# Editing a helical minibinder against a reactive intermediate/imine deaminase

The target was a reactive intermediate/imine deaminase from Bacillota: MSLKVLNTEKAPGAIGPYSQGIQAGNLIFTSGQLPLNPTTGELTSDIRSATKQSLENVKNILESAGSSMDKIVKTLIFLKDMNDFAEMNEVYGSYFPTNPPARSAVQVARLPKDAIIEIEAIALV

The starting binder had 87 residues: SNNLQRRYEREEEQIEEKARANLGIVRGKYEKAMARIAALLKKGKISKKKAARLRKKAIRVREMGLEKVHKQVRKELKELKERFENQ

Predicted structure:
């Protein structure tokens, strides 16, 4: 099984000892995506916009490998505040109109940069 | 609104494309530095302690470079918005 490091300028660059994404055989694993705009460096603080930004970052990583959002099989969603779940769900649902992936969503004590959401995905190639 | 809006969007895209290129340069320099440190450590030409120090410096240089580009992009986008709001 070969490993391919994924790196695109259309998502926030790695700022620590991790890769944006890894392709292992027919599976792609993204790093957790904060709602950072990759060109301005701004962190989105509104849950609807933040969910969109995190998912766009995931989307851009997958597309850099020739994959797509509809090839996602699993997501993990980390929320600062579970009271944001319904609003997050509304935006998230718009990205998966058919056959949504398996999912876990949890509240966490703290996220990097005090973000309100972080999303990671596993997708097929 | 279509001609003015198209010019705004084109200039905005140009600012963002330049930013992506500059961010790529910052990251490329970081990757080169990390690869060089790893090679020197593997060949025994620097200690583990020295390698750790050099990696911390490379991280700090990258962080400063990324922030400089991000600040410049935010400034240019703000100035673009103000110019077109005064049209």
């Amino acid at each position: 099984m070969s490993l391919k490091v994924l790196n695109t300028e259309k998502a926030p660059g790695a700022i620590g000892p991790y890769s944006q994404g890894i392709q292992a055989g027919n599976l792609i694993f993204t790093s957790g995506q904060l709602p950072l705009n990759p060109t301005t460096g701004e962190l989105t603080s509104d849950i609807r916009s933040a969910t969109k930004q995190s998912l766009e970052n995931v989307k851009n990583i997958l597309e850099s490998a020739g994959s797509s959002m509809d090839k996602i099989v699993k997501t993990l969603i980390f929320l600062k505040d579970m009271n944001d779940f319904a609003e997050m769900n509304e935006v998230y649902g718009s990205y998966f109109p058919t056959n949504p992936p398996a999912r876990s969503a949890v509240q966490v004590a703290r996220l990097p940069k005090d973000a309100i959401i972080e999303i990671e995905a596993i997708a097929l190639v | 609104s279509n001609n003015l809006q198209r010019r705004y969007e084109r200039e905005e895209e140009q600012i963002e494309e330049k930013a992506r290129a500059n961010l790529g340069i910052v990251r490329g320099k970081y990757e080169k530095a990390m690869a060089r440190i790893a090679a020197l450590l593997k060949k025994g030409k620097i200690s583990k302690k020295k390698a750790a120090r050099l990696r911390k410096k490379a991280i700090r240089v990258r962080e400063m470079g990324l922030e400089k580009v991000h600040k410049q992009v935010r400034k240019e986008l703000k100035e673009l918005k103000e110019r077109f709001e005064n049209q």

The site lay on target loops, taking in Asn7, Glu9, Lys10, Gly13 to Gly16, and Pro38 to Glu42. All structures were computer models, and every effect on binding was predicted from them, not measured. Each design added one edit to the template, the best binder so far.

## Along the binder's two helices

Design 1 carried p.His70Ser in helix 2. The starting binder could not be docked reliably, so none of its residues had known contacts. The edited binder was predicted to stick to the target less well than the template. Its placement was also uncertain, leaving the cost of the smaller side chain unexplained.

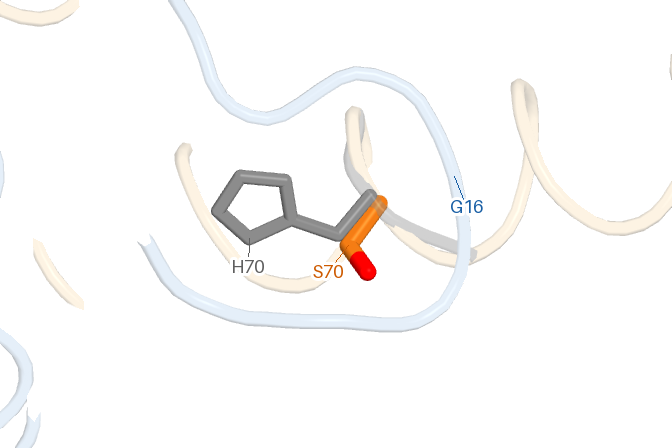
The p.His70Ser edit near target Gly16, with the old binder overlaid on the new pose, the old side chain gray, the new one orange and target residues blue. Dashes in these pictures mark polar contacts in a single prediction; a bond that most other predictions lack is treated as absent in the text.

Design 2 tried p.Glu16Asp, shortening an acidic side chain in helix 1. The modelled complex was likely looser than the template's. Aspartate suits helices less well than glutamate, but no dependable pose emerged to suggest whether that mattered.

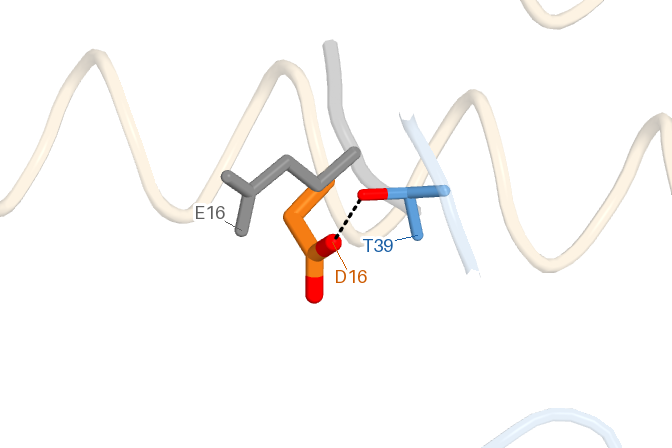
The p.Glu16Asp edit beside target Thr39.

Design 3 returned to helix 2 with p.His70Tyr, a larger aromatic ring. The takeaway was that predicted binding deteriorated. The docking remained too doubtful to say why.

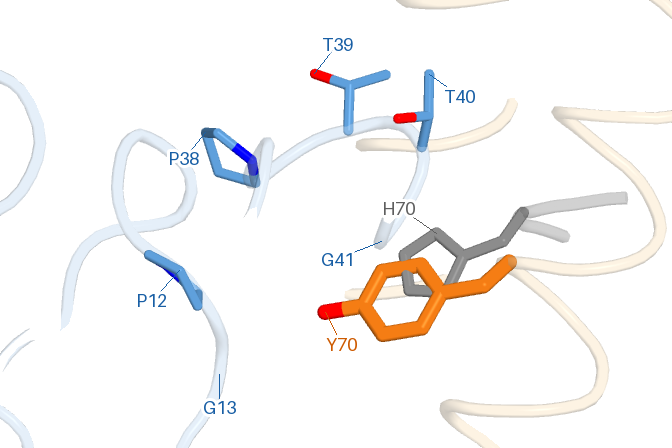
The p.His70Tyr edit with target Pro12, Gly13 and Pro38 to Gly41.

Design 4 removed a helix 1 side chain through p.Leu23Gly. The computed outcome was a loss of binding. No trustworthy contacts appeared, though glycine both gives up nonpolar surface and tends to destabilize helices.

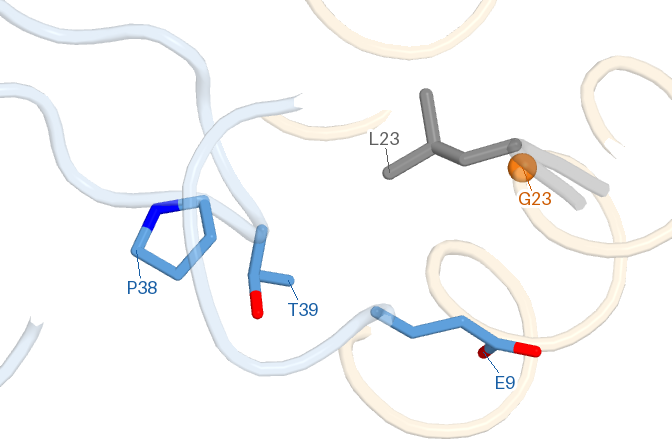
The p.Leu23Gly edit with target Glu9, Pro38 and Thr39.

Design 5 introduced p.Arg27Phe, trading a positive charge in helix 1 for an aromatic ring. This binder was expected to hold the target more weakly than the template. It too lacked a credible pose, so the cause stayed unclear.

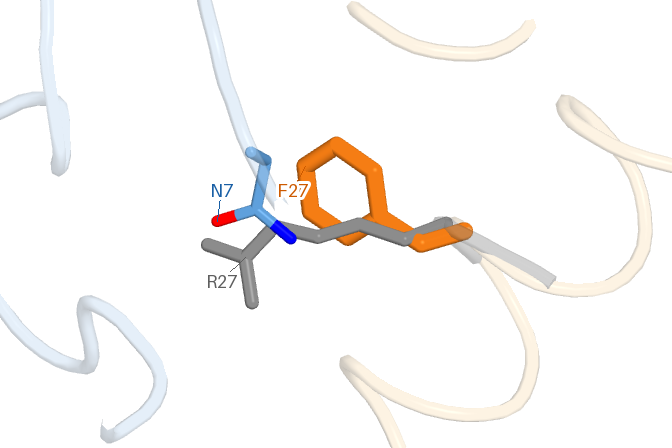
The p.Arg27Phe edit near target Asn7, with the old binder overlaid on the new pose.

Design 6 made p.Val73Thr in helix 2, where valine likewise had no assignable partner. The modelled complex was likely tighter than the template's. The binder now docked convincingly, with its Thr73 resting against target Thr39. Threonine keeps valine's branched shape but replaces a methyl with a hydroxyl, which may better suit the edge of a polar loop, although no hydrogen bond from it was seen. This design became the template.

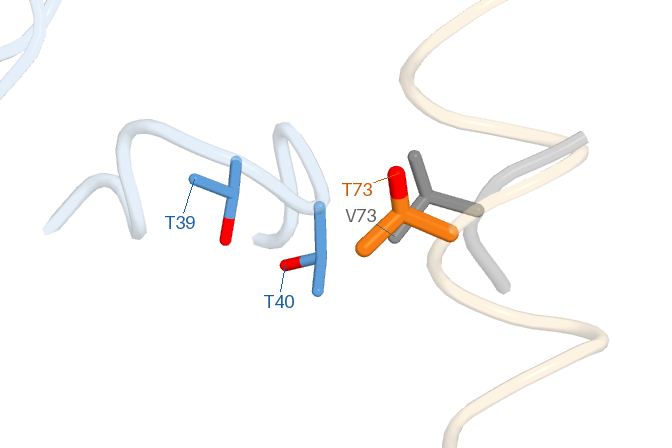
The p.Val73Thr edit beside target Thr39 and Thr40.

## The binder's amino terminus

Design 7 tested p.Ser1Asn, at a serine with no lasting contact with the target. Here, predicted binding held steady. Asparagine made no regular contact either, as might be expected of a polar swap away from the interface. The template was unchanged.

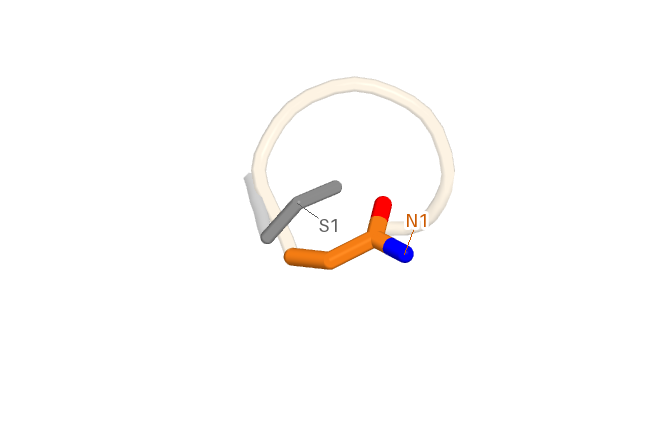
The p.Ser1Asn edit, with no target residue near enough to draw.

## Around the target's Thr39 loop

Design 8 carried p.Leu23Asn, replacing a leucine that lay against target Thr39. The outcome was a large predicted loss of binding. The binder no longer settled into a clear pose, perhaps because a polar amide could not reproduce leucine's fit against the threonine.

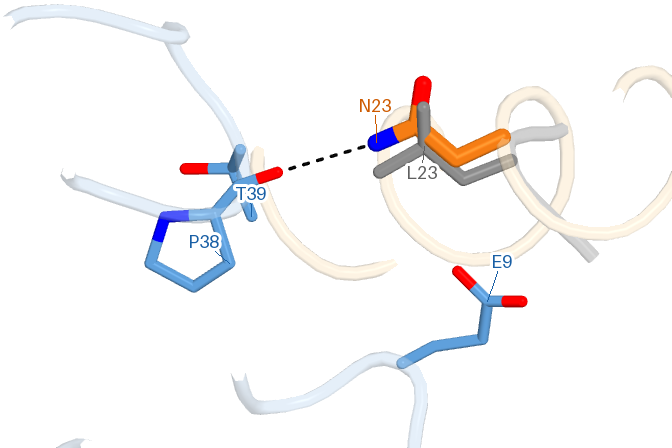
The p.Leu23Asn edit with target Glu9, Pro38 and Thr39.

Design 9 tried p.Arg74Tyr. In helix 2, Arg74 hydrogen-bonded to the backbone of target Thr40 and packed against Thr40 and Glu42. The edited binder was predicted to stick far less well than the template. Its docking became unreliable. Tyrosine can donate a hydrogen bond, but its rigid ring probably could not reproduce arginine's geometry, and it offered no positive charge near Glu42.

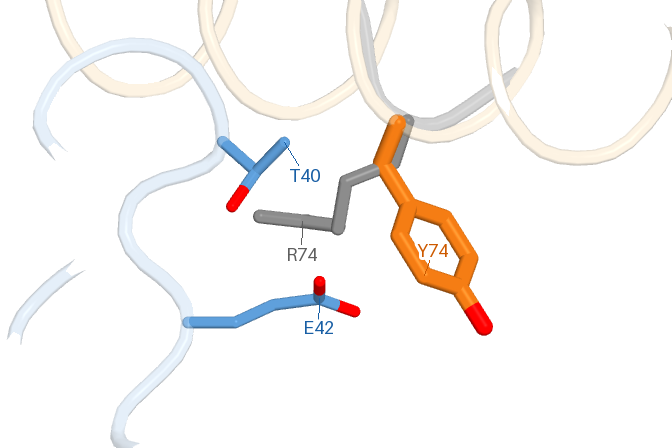
The p.Arg74Tyr variant overlaid on the template's pose, with target Thr40 and Glu42.

Design 10 introduced p.His70Arg, where the histidine nestled against target Thr39, Thr40 and Gly41. The modelled complex was likely much looser than the template's. No dependable pose survived, suggesting that a long, charged side chain fitted this turn poorly compared with a compact ring.

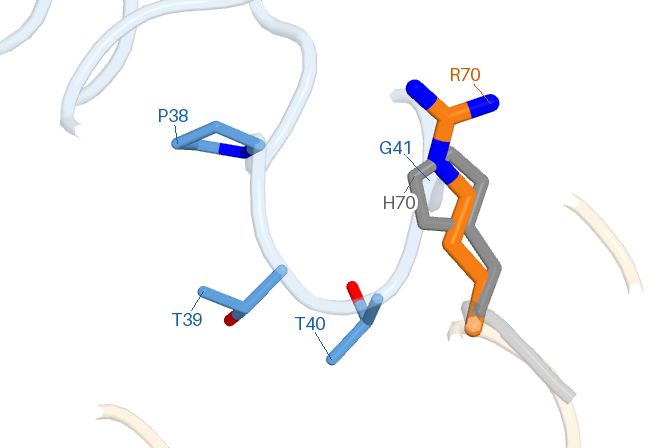
The p.His70Arg edit with target Pro38 to Gly41.

Design 11 made p.Leu23Met, again replacing the leucine beside target Thr39. The takeaway was a decline in predicted binding. Methionine touched both Pro38 and Thr39, but binder Glu16 lost its hydrogen bond to Thr39. The longer chain may have shifted helix 1, gaining one contact at the expense of a more useful one.

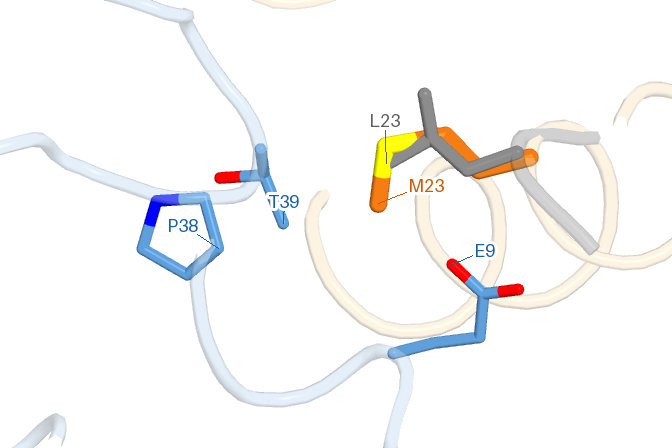
The p.Leu23Met edit with target Glu9, Pro38 and Thr39.

Design 12 tested p.His70Gln at the histidine facing target Thr39 to Gly41. The computed result was a loss of binding. Glutamine kept those contacts and added a hydrogen bond to the backbone of Pro38, yet binder Glu16 lost both its hydrogen bond and its packing with Thr39. As with Met23, a local gain seemed to be outweighed by a loss elsewhere.

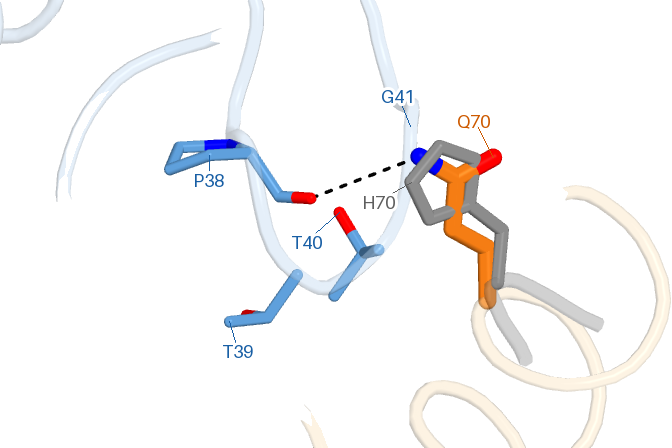
The p.His70Gln edit with target Pro38 to Gly41.

Design 13 carried p.Arg74Met, replacing the arginine that engaged target Thr40 and Glu42. This binder was expected to grip far more weakly than the template. It could not be placed with confidence. Methionine is long and flexible, but has neither charge nor a side-chain hydrogen-bond donor, so reach alone apparently did not suffice.

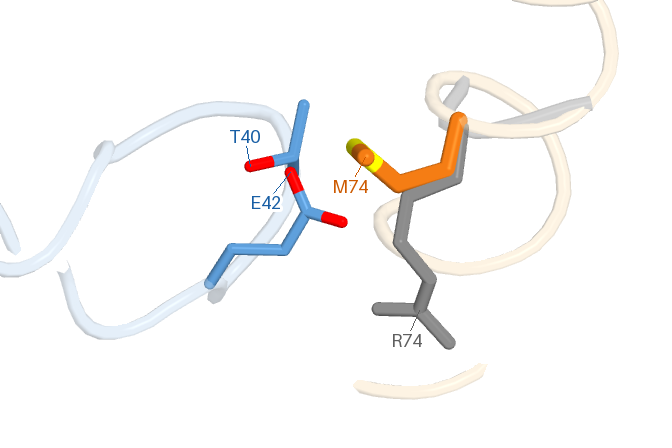
The p.Arg74Met variant overlaid on the template's pose, with target Thr40 and Glu42.

## Between the Ile15 and Thr39 loops

Design 14 reversed a charge in helix 2 with p.Arg62Glu, where arginine leaned on target Ile15. The modelled complex was likely about as tight as the template's. Glutamate still packed against Ile15 and added a hydrogen bond to the backbone of Gly16. Binder Arg27 gave up its salt bridge with target Glu9, instead touching Ala14 and hydrogen-bonding to the Ala14 and Gly16 backbones. These exchanges may have cancelled out, and the edit was not kept.

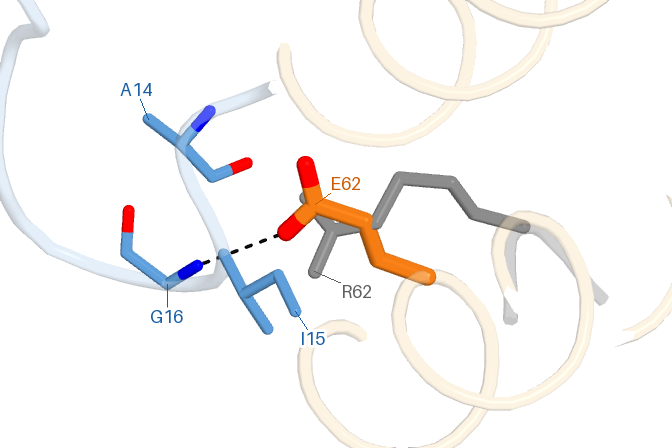
The p.Arg62Glu edit with target Ala14, Ile15 and Gly16.

Design 15 tried p.Leu23Phe, at the leucine contacting target Thr39. The takeaway was that predicted binding deteriorated sharply. The pose became uncertain, possibly because the ring was too bulky. With glycine, asparagine and methionine also falling short, the position appeared to need leucine's shape as well as its nonpolar character.

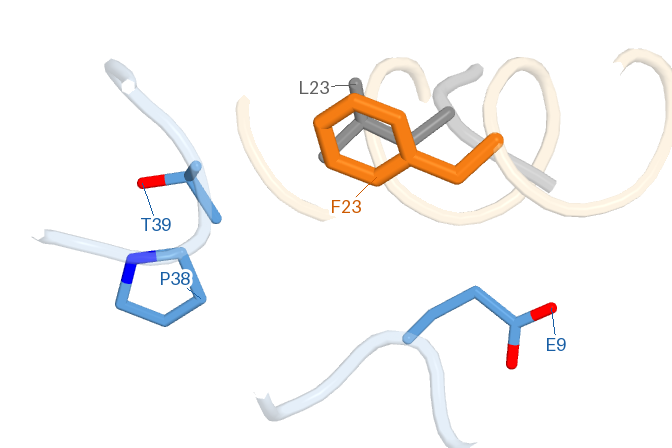
The p.Leu23Phe edit with target Glu9, Pro38 and Thr39.

Design 16 introduced p.Arg74Leu, at the arginine bonded to the backbone of target Thr40. The outcome was a large computed loss of binding. As with tyrosine and methionine, reliable docking vanished. All three lacked the guanidinium group, which suggested that its hydrogen bonding, its charge or both anchored this end of the interface.

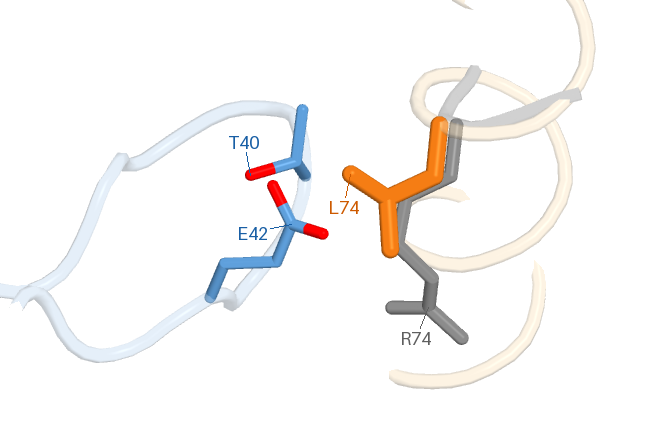
The p.Arg74Leu variant overlaid on the template's pose, with target Thr40 and Glu42.

Design 17 made p.Val26Leu in helix 1, where valine had no consistent contact with the target. The edited binder was predicted to stick far better than the template. Leucine made no regular target contact either, but binder Ile59 now packed against target Ile15, and binder Arg62 hydrogen-bonded to the backbone of Ala14. The effect was probably indirect: leucine favors helices more than valine does, and may have adjusted how the two helices sat together. This design became the template.

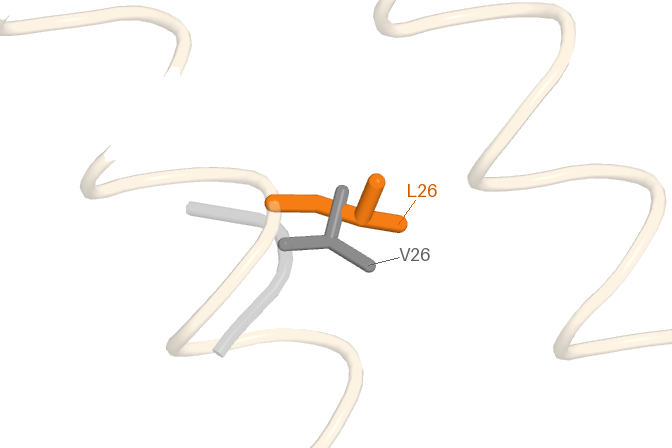
The p.Val26Leu edit, with no target residue near enough to draw.

Design 18 added p.Arg62Ile, replacing an arginine that now both touched target Ile15 and bonded to the Ala14 backbone. The modelled complex was likely tighter than the template's. Isoleucine kept the Ile15 contact, while binder Arg27 left its salt bridge with Glu9 and took over the hydrogen bond to Ala14. Since glutamate at position 62 had prompted a similar move without benefit in the earlier template, the gain plausibly came from better nonpolar packing against Ile15. The edit was kept.

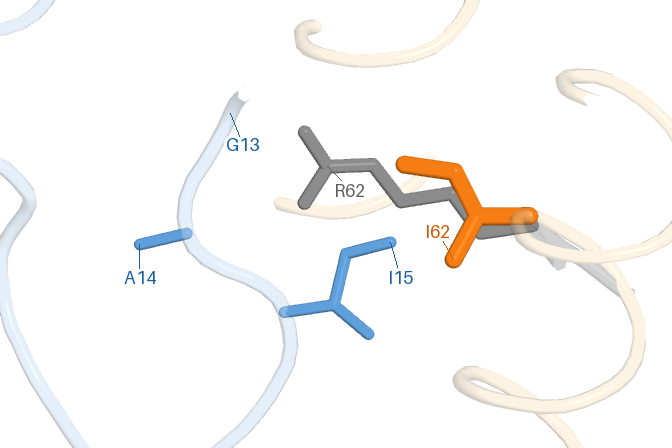
The p.Arg62Ile edit with target Gly13, Ala14 and Ile15.

## What the target wants from a binder

Design 18 was the best overall, combining p.Val73Thr, p.Val26Leu and p.Arg62Ile. It had a confidently modelled interface and far better predicted binding than the starting binder.

Its sequence was: SNNLQRRYEREEEQIEEKARANLGILRGKYEKAMARIAALLKKGKISKKKAARLRKKAIRVIEMGLEKVHKQTRKELKELKERFENQ

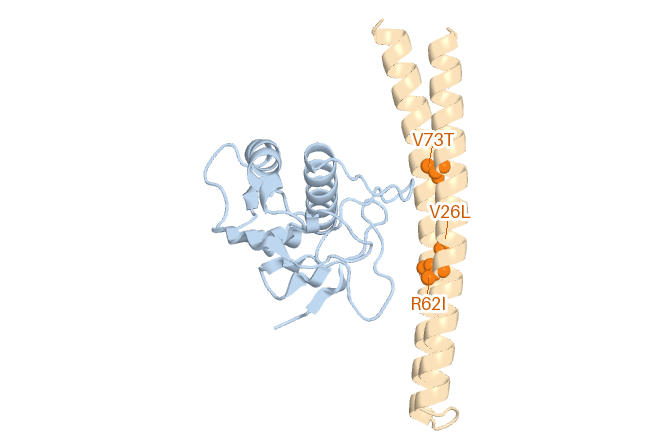
The whole final complex, with the target pale blue, the binder pale orange and side chains that differ from the start as orange spheres.

The predictions favored a binder that gripped two target loops. Around target Thr39, binder Glu16 supplied a hydrogen bond, while Ala19, Leu23 and Thr73 supplied packing. Binder His70 lay along Thr39 to Gly41 and, in the final model, bonded to the backbone of Pro38. Binder Arg74 held the Thr40 backbone and touched Glu42.

Target Ile15 was surrounded by binder Ile59, Ile62, Glu63 and Leu66, with a branched nonpolar side chain preferred at position 62. Binder Arg27 and Tyr30 hydrogen-bonded to the backbones of Ala14 and Gly16, respectively, and binder Arg20 rested on target Glu9 and Lys10. Leucine was favored over valine at binder position 26, despite making no steady contact itself.

The predictions argued against replacing binder Leu23 or His70, putting uncharged side chains in place of Arg74, or gaining a contact at the price of the hydrogen bond between binder Glu16 and target Thr39.